# Nanobody design against ribosomal protein L29

The target was 50S ribosomal protein L29 from Acidobacteriota: MESITLKLTPEEVKLLASLASDQLFRKEFIDPKMPGHKATPGEITMGKSLVGRLRLTLEQFSPKKIVARKTS

The starting nanobody, numbered sequentially along its chain, was: EVQLQASGGGLVQAGGSLRLSCAASGRFVSTYPIAWFRQAPGKEREFVTAISATGGLTSYTDSVKGRFTISRDNAKNTVYLEMNSLKPEDTAVYYCATLLPSSLGPLGNPNDIDYWGQGTQVTVSS

Computed backbone of the complex, before any changes:
Amino acid sequence: MESITLKLTPEEVKLLASLASDQLFRKEFIDPKMPGHKATPGEITMGKSLVGRLRLTLEQFSPKKIVARKTS
Amino acid sequence: EVQLQASGGGLVQAGGSLRLSCAASGRFVSTYPIAWFRQAPGKEREFVTAISATGGLTSYTDSVKGRFTISRDNAKNTVYLEMNSLKPEDTAVYYCATLLPSSLGPLGNPNDIDYWGQGTQVTVSS
Repeated sequence: MESITLKLTPEEVKLLASLASDQLFRKEFIDPKMPGHKATPGEITMGKSLVGRLRLTLEQFSPKKIVARKTS
Repeated sequence: EVQLQASGGGLVQAGGSLRLSCAASGRFVSTYPIAWFRQAPGKEREFVTAISATGGLTSYTDSVKGRFTISRDNAKNTVYLEMNSLKPEDTAVYYCATLLPSSLGPLGNPNDIDYWGQGTQVTVSS
């Protein structure tokens, strides 16, 4: 599978996670109540996975923990 | 990991008001939607209301619409539940939780919540 690499600051990743989380909220709590709604379960599943990966990236980026690494 | 602590419960007369607080710890709390659930004696835990990560979107169960207001202050990592026009039917232990995508199930389902913090008791007397 092709992939894209992007350099982002921690603040950009935090914002992206917040915005994506809001879109998932809309898709799950708001949109199903709207007339003409069509479910997009595959897109929601991918979105949940993406938001989880963004949060994990933020958790692993820590200036206070730069010297504490586990090695194999 | 986000840890959540609900507080602000108490005993109140029917028609009264109460404000609950959900204090969250964690560096990235603002990336999580937060929800309130409640559990009355002998009943299953049920969804009450939720607020999106940025605070721009909310959802309420029908029985509390117009009476309850959820809000958040991401600078303080705190979510609030303003409860007005309280009824005896609102008597329950109230919990706050993050709506995590750790399960592929629908948001707001209590069975999909990985962690339940300590709740706060709300008792509404006649």

All structures and binding outcomes here were computed predictions, and none was measured experimentally.

Step 1. The binder substitution p.Leu57Gly removed a CDR2 side chain that lay against target Phe25 and Arg26. It was expected to hurt binding and was dropped. Glycine only grazed target Phe25 and Ile30, and binder Ser52 lost its hydrogen bond to target Asp22. Leucine probably both covered this patch and steadied the loop.

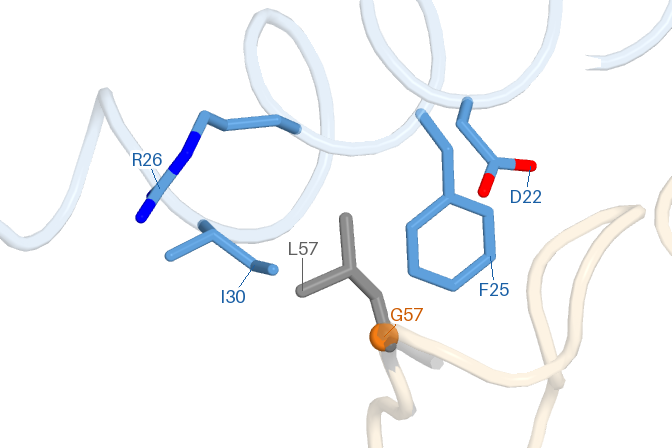
The p.Leu57Gly site near target Asp22, Phe25, Arg26 and Ile30, with the old side chain gray, the new residue orange and the target blue. The close-ups each come from a single predicted structure, whose polar contacts are dashed; only those that persist from model to model count as bonds in the text.

Step 2. In CDR2, p.Ile51Met replaced a residue that only brushed target Phe25. This was expected to hurt, so isoleucine stayed. Methionine made no better contact, while neighboring Ser52 lost its hydrogen bond and packing with target Asp22, suggesting an indirect effect on loop shape.

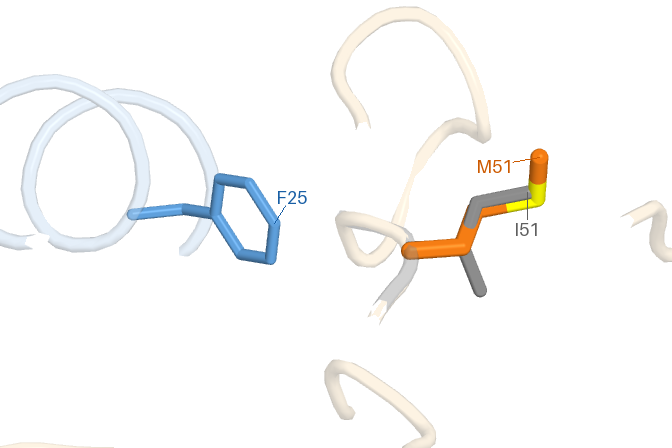
The p.Ile51Met site beside target Phe25.

Step 3. Two CDR3 prolines were exchanged through p.Pro101Trp and p.Pro106Arg. Pro101 had rested on target Lys48 and Arg55, and Pro106 had skimmed Glu28. The pair was expected to help and became the running best. Trp101 packed on target Leu24 and Lys48, while Arg106 formed a salt bridge with Glu28, which also gained a hydrogen bond from the binder's Gly108 backbone. Charge pairing plausibly contributed, although neither substitution was tested alone.

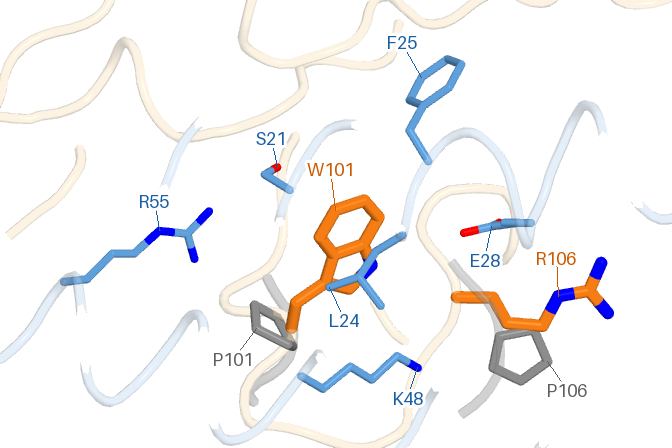
The p.Pro101Trp and p.Pro106Arg sites with target Leu24, Glu28, Lys48 and Arg55.

Step 4. This step combined p.Ala50Phe, p.Ile51Val and p.Trp101Gln. Ala50 had sat against target Phe25 and Phe29, Ile51 had grazed Phe25, and Trp101 had covered Leu24 and Lys48. The set was expected to hurt badly and was discarded. Gln101 found no steady partner, and Phe50 kept alanine's partners while binder Phe47 lost target Phe29. Lost CDR3 packing or crowding at position 50 could have been responsible.

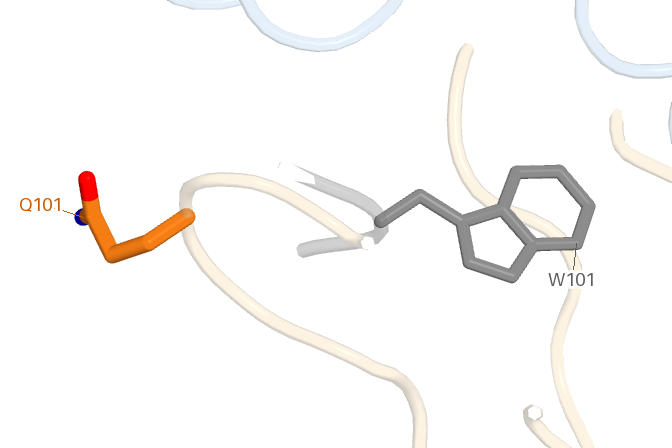
The p.Trp101Gln site, with the old binder laid onto the new pose and no target residue close enough to draw.

Step 5. With p.Tyr32Met came p.Ser52Tyr. Tyr32 in CDR1 had leaned on target Arg55, while Ser52 had hydrogen-bonded to Asp22 and touched Phe25. Together they were expected to hurt considerably, and neither was kept. Met32 still met target Arg55, but Tyr52 made no hydrogen bond to Asp22 and the pose shifted. The ring may have been too large for serine's place.

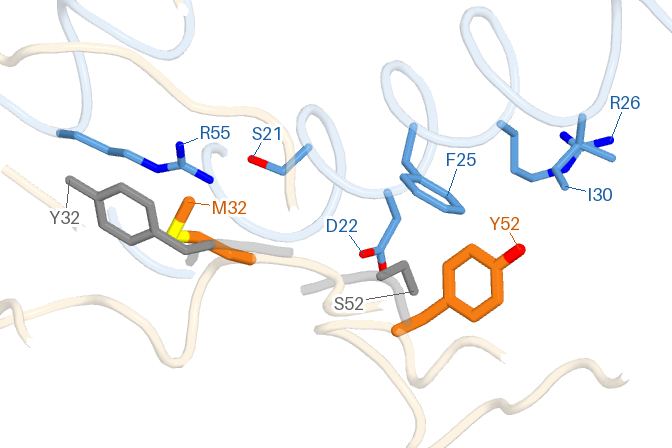
The p.Ser52Tyr and p.Tyr32Met sites with target Asp22, Phe25, Arg26 and Arg55.

Step 6. In CDR3, p.Leu107Phe altered a residue that packed on target Phe25 and Phe29 and bonded through its backbone to Glu28. Expected to hurt, it was set aside. Phenylalanine retained the backbone bond and target Phe29 but lost Phe25, so branched leucine apparently fitted these rings better.

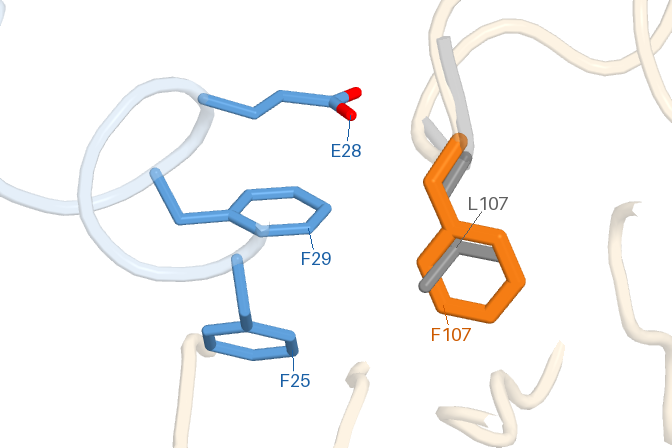
The p.Leu107Phe site with target Phe25, Glu28 and Phe29.

Step 7. The substitutions were p.Phe28Glu, p.Tyr32Met and p.Ser52Asp. Binder Phe28 had contacted target Lys14, Leu58 and Glu59, Tyr32 had met Arg55, and Ser52 had bonded to Asp22. The combination was expected to hurt severely and was rejected. No reliable binding arrangement emerged. Repulsion from target Asp22 and Glu59 was a possible cause, though there were no new contacts to check it against.

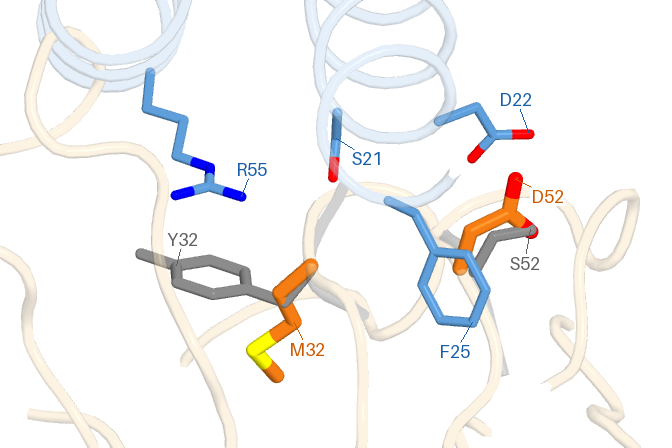
The p.Ser52Asp and p.Tyr32Met sites, laid onto the earlier pose, with target Asp22, Phe25 and Arg55.

Step 8. In CDR1, p.Phe28His and p.Tyr32Trp changed the ring lying on target Lys14, Leu58 and Glu59 and the one lying on Arg55. Little difference was expected, and the running best stood. His28 kept only target Leu58, and Trp32 kept Arg55. Binder Thr31 lost hydrogen bonds while Ser30 regained one to target Ser18, perhaps in partial compensation.

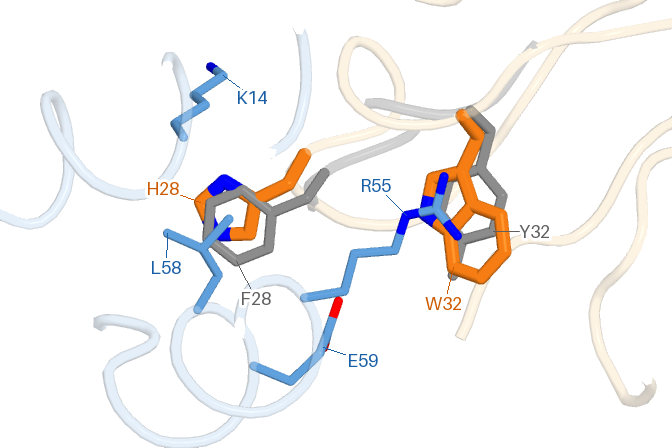
The p.Phe28His and p.Tyr32Trp sites with target Lys14, Arg55, Leu58 and Glu59.

Step 9. Here p.Ser30Gly, p.Tyr32Lys and p.Gly105His were made together. Ser30 had skimmed target Lys14 and Ser18, Tyr32 had packed on Arg55, and the Gly105 backbone had bonded to Lys48. Predicted binding stayed about level, and none was adopted. His105 preserved the bond, which needed no particular side chain. Lys32 still packed on target Arg55 despite their like charges.

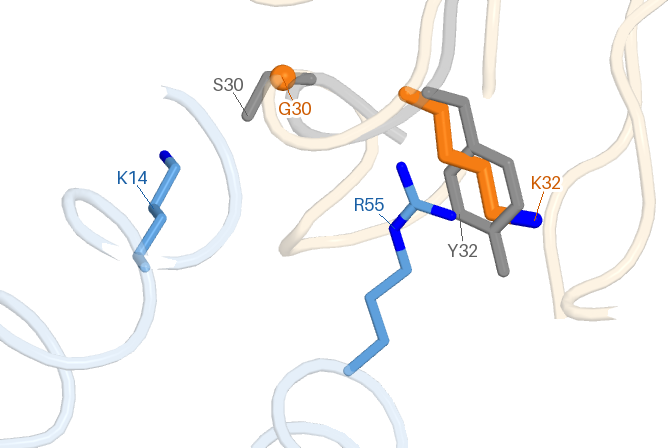
The p.Tyr32Lys and p.Ser30Gly sites with target Lys14 and Arg55.

Step 10. This step joined p.Ala53Arg, p.Thr54Leu and p.Leu100Tyr. Ala53 and Thr54 had packed on target Ser18 and hydrogen-bonded to Asp22, while the Leu100 backbone had bonded to Arg55. They were expected to hurt greatly and went no further. In a shifted pose, Arg53 formed a salt bridge with target Asp22, and Tyr100 reached Ser21, Leu24, Phe25, Glu28 and Lys48. However, Leu54 lost steady contact and Ser52 lost its hydrogen bond. The new contacts apparently could not replace the original CDR2 network.

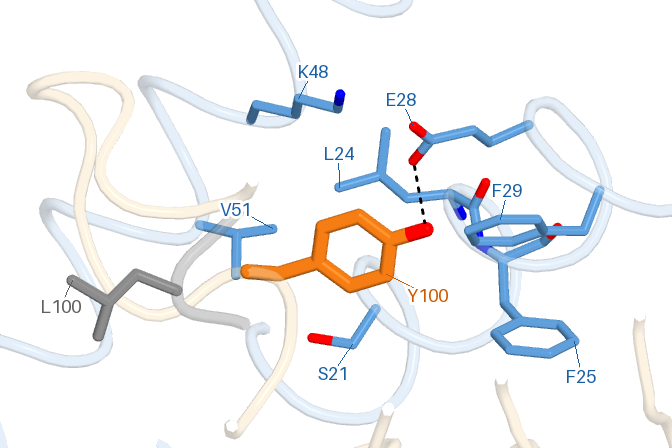
The p.Leu100Tyr site with target Ser21, Leu24, Phe25, Glu28 and Lys48.

Step 11. On its own, p.Phe28Met replaced the binder ring against target Lys14, Leu58 and Glu59. It was expected neither to help nor to hurt, and phenylalanine remained. Methionine held no steady contact, so the ring's packing seemed dispensable, or was offset by binder Ser30 and Pro33 regaining target Ser18 and Phe25.

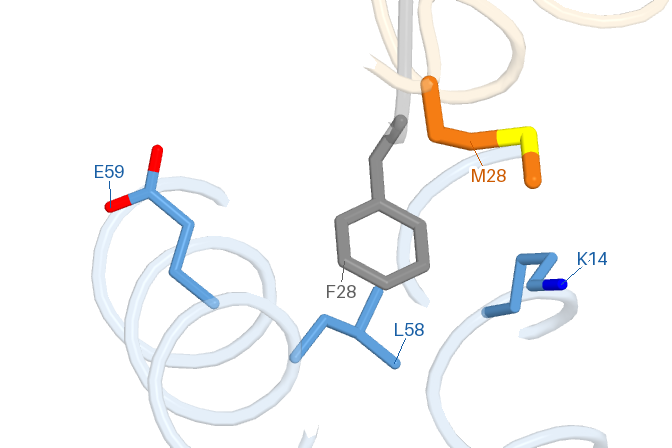
The p.Phe28Met site with target Lys14, Leu58 and Glu59.

Step 12. In CDR3, p.Ser102Gly removed a side chain that had only brushed target Lys48. The change was expected to help and entered the running best. Gly102 merely grazed target Gly52, but binder Trp101 moved from target Leu24 and Lys48 to Gly52, Arg55 and Leu56. Glycine's backbone freedom probably let the loop settle differently.

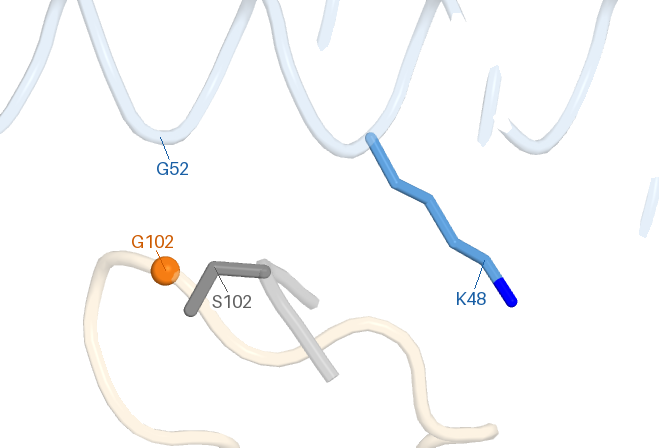
The p.Ser102Gly site with target Lys48 and Gly52.

Step 13. Adjacent CDR3 residues changed through p.Leu99Gln, p.Leu100Arg and p.Trp101Pro. Leu99 had lacked a steady partner, Leu100 had grazed target Arg55, and Trp101 had covered Gly52, Arg55 and Leu56. All three were carried forward, as together they were expected to help. The restored Pro101 packed on target Arg55 and Leu56 and made a backbone hydrogen bond to Arg55, while binder Tyr32 gained a hydrogen bond to target Glu59. Gln99 and Arg100 hardly engaged the target, so any contribution from them was probably indirect.

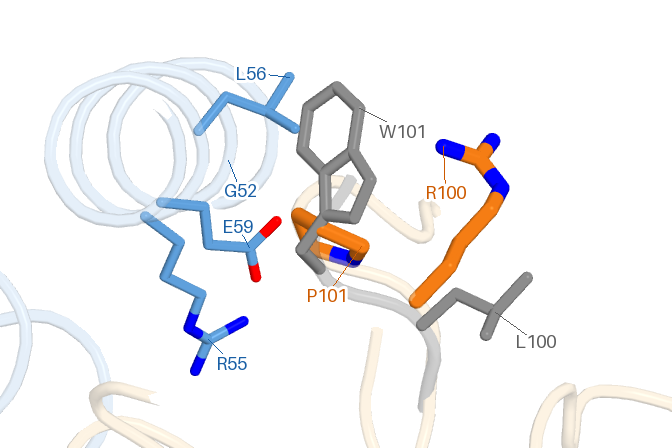
The p.Trp101Pro and p.Leu100Arg sites with target Gly52, Arg55, Leu56 and Glu59.

Step 14. In CDR1, p.Arg27Asn shortened a side chain that had hydrogen-bonded to the backbone of target Phe61. No real change was expected, and arginine was retained. Asparagine only skimmed target Glu59, Ser62 and Lys65, suggesting that the peripheral bond mattered little.

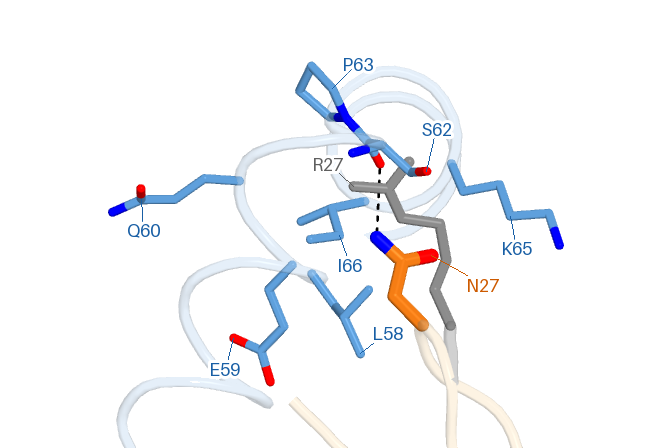
The p.Arg27Asn site with target Glu59, Ser62 and Lys65.

Step 15. This step brought together p.Ser52Tyr, p.Leu57Ile and p.Pro101Gln. Ser52 had engaged target Asp22 and Phe25, Leu57 had covered Phe25 and Arg26, and Pro101 had held Arg55 and Leu56. The trio was expected to hurt badly and was abandoned. The model could not place the binder with confidence. Tyr52 and Gln101 had each appeared in an earlier large setback, making both suspects.

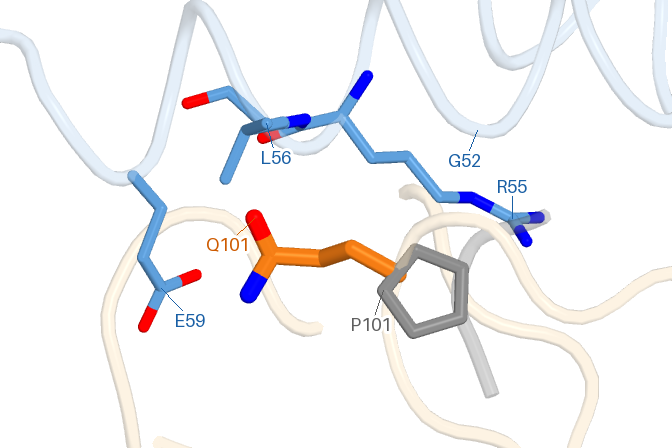
The p.Pro101Gln site with target Gly52, Arg55, Leu56 and Glu59.

Step 16. The substitutions p.Ser52His and p.Ser103Tyr enlarged two serines, the first bonded to target Asp22 and the second grazing Lys48. They were expected to hurt substantially, leaving the running best unchanged. His52 packed on target Asp22 and Phe25 without the hydrogen bond, and Tyr103 found no steady contact. Binder Pro101 and Gly105 also lost their backbone bonds to target Arg55 and Lys48, so either loop could have been at fault.

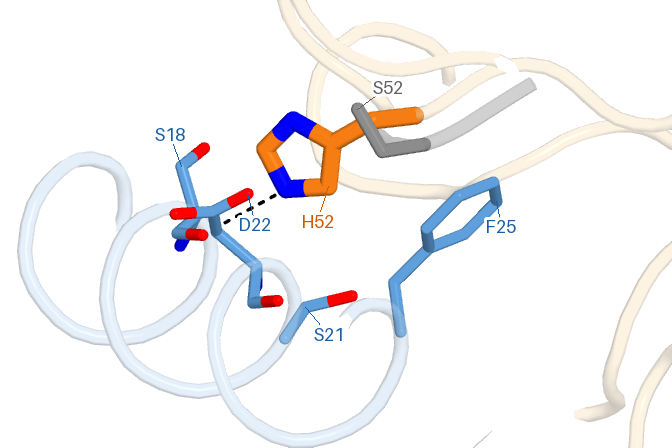
The p.Ser52His site with target Ser18, Ser21, Asp22 and Phe25.

Step 17. In CDR1, p.Thr31Glu replaced a residue that packed on target Lys14 and Ala17 and bonded through its backbone to Arg55. This was expected to hurt and was not kept. Glutamate lost target Ala17 and formed no salt bridge with Lys14 or Arg55, while binder Pro101 lost its bond to Arg55. Compact threonine probably suited the space better.

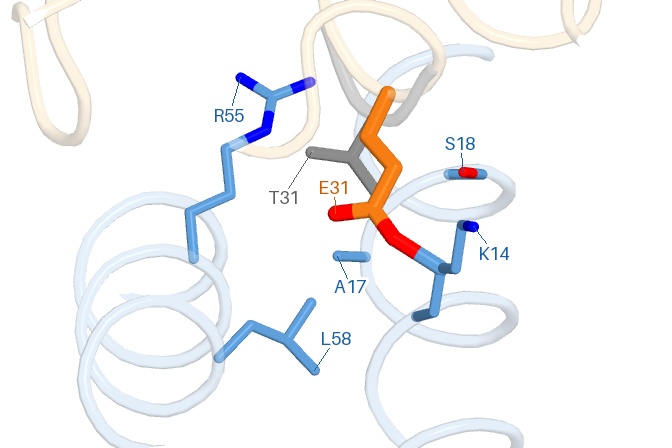
The p.Thr31Glu site with target Lys14, Ala17 and Arg55.

The best design came from step 13 and carried p.Leu99Gln, p.Leu100Arg, p.Ser102Gly and p.Pro106Arg. It had a confidently modelled interface and was predicted to bind far better than the start: EVQLQASGGGLVQAGGSLRLSCAASGRFVSTYPIAWFRQAPGKEREFVTAISATGGLTSYTDSVKGRFTISRDNAKNTVYLEMNSLKPEDTAVYYCATQRPGSLGRLGNPNDIDYWGQGTQVTVSS

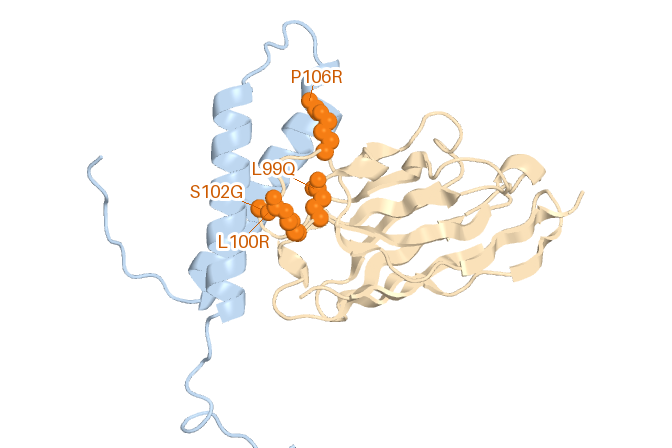
The final complex, with the target pale blue, the binder pale orange and side chains differing from the start as orange spheres.

The predictions favored small polar side chains at binder Ser52 and Thr54, hydrogen-bonded to target Asp22. Every variant replacing either fared far worse, though always alongside other substitutions. They also favored nonpolar cover for target Phe25 and Phe29, supplied by binder Pro33, Phe47, Ala50, Leu57 and Leu107.

In CDR3, the favored arrangement had Pro101 against target Arg55 and Leu56, a flexible Gly102, and backbone hydrogen bonds to target Glu28, Lys48 and Arg55. Binder Arg106 lay against target Glu28, although its earlier salt bridge was absent from the final model. In CDR1, compact Thr31 was preferred to glutamate, while positions 27 and 28 tolerated some change.

The predictions argued against Met51, Gly57 and Phe107 in the binder and, less conclusively, against bulk or negative charge at position 52 and glutamine at 101.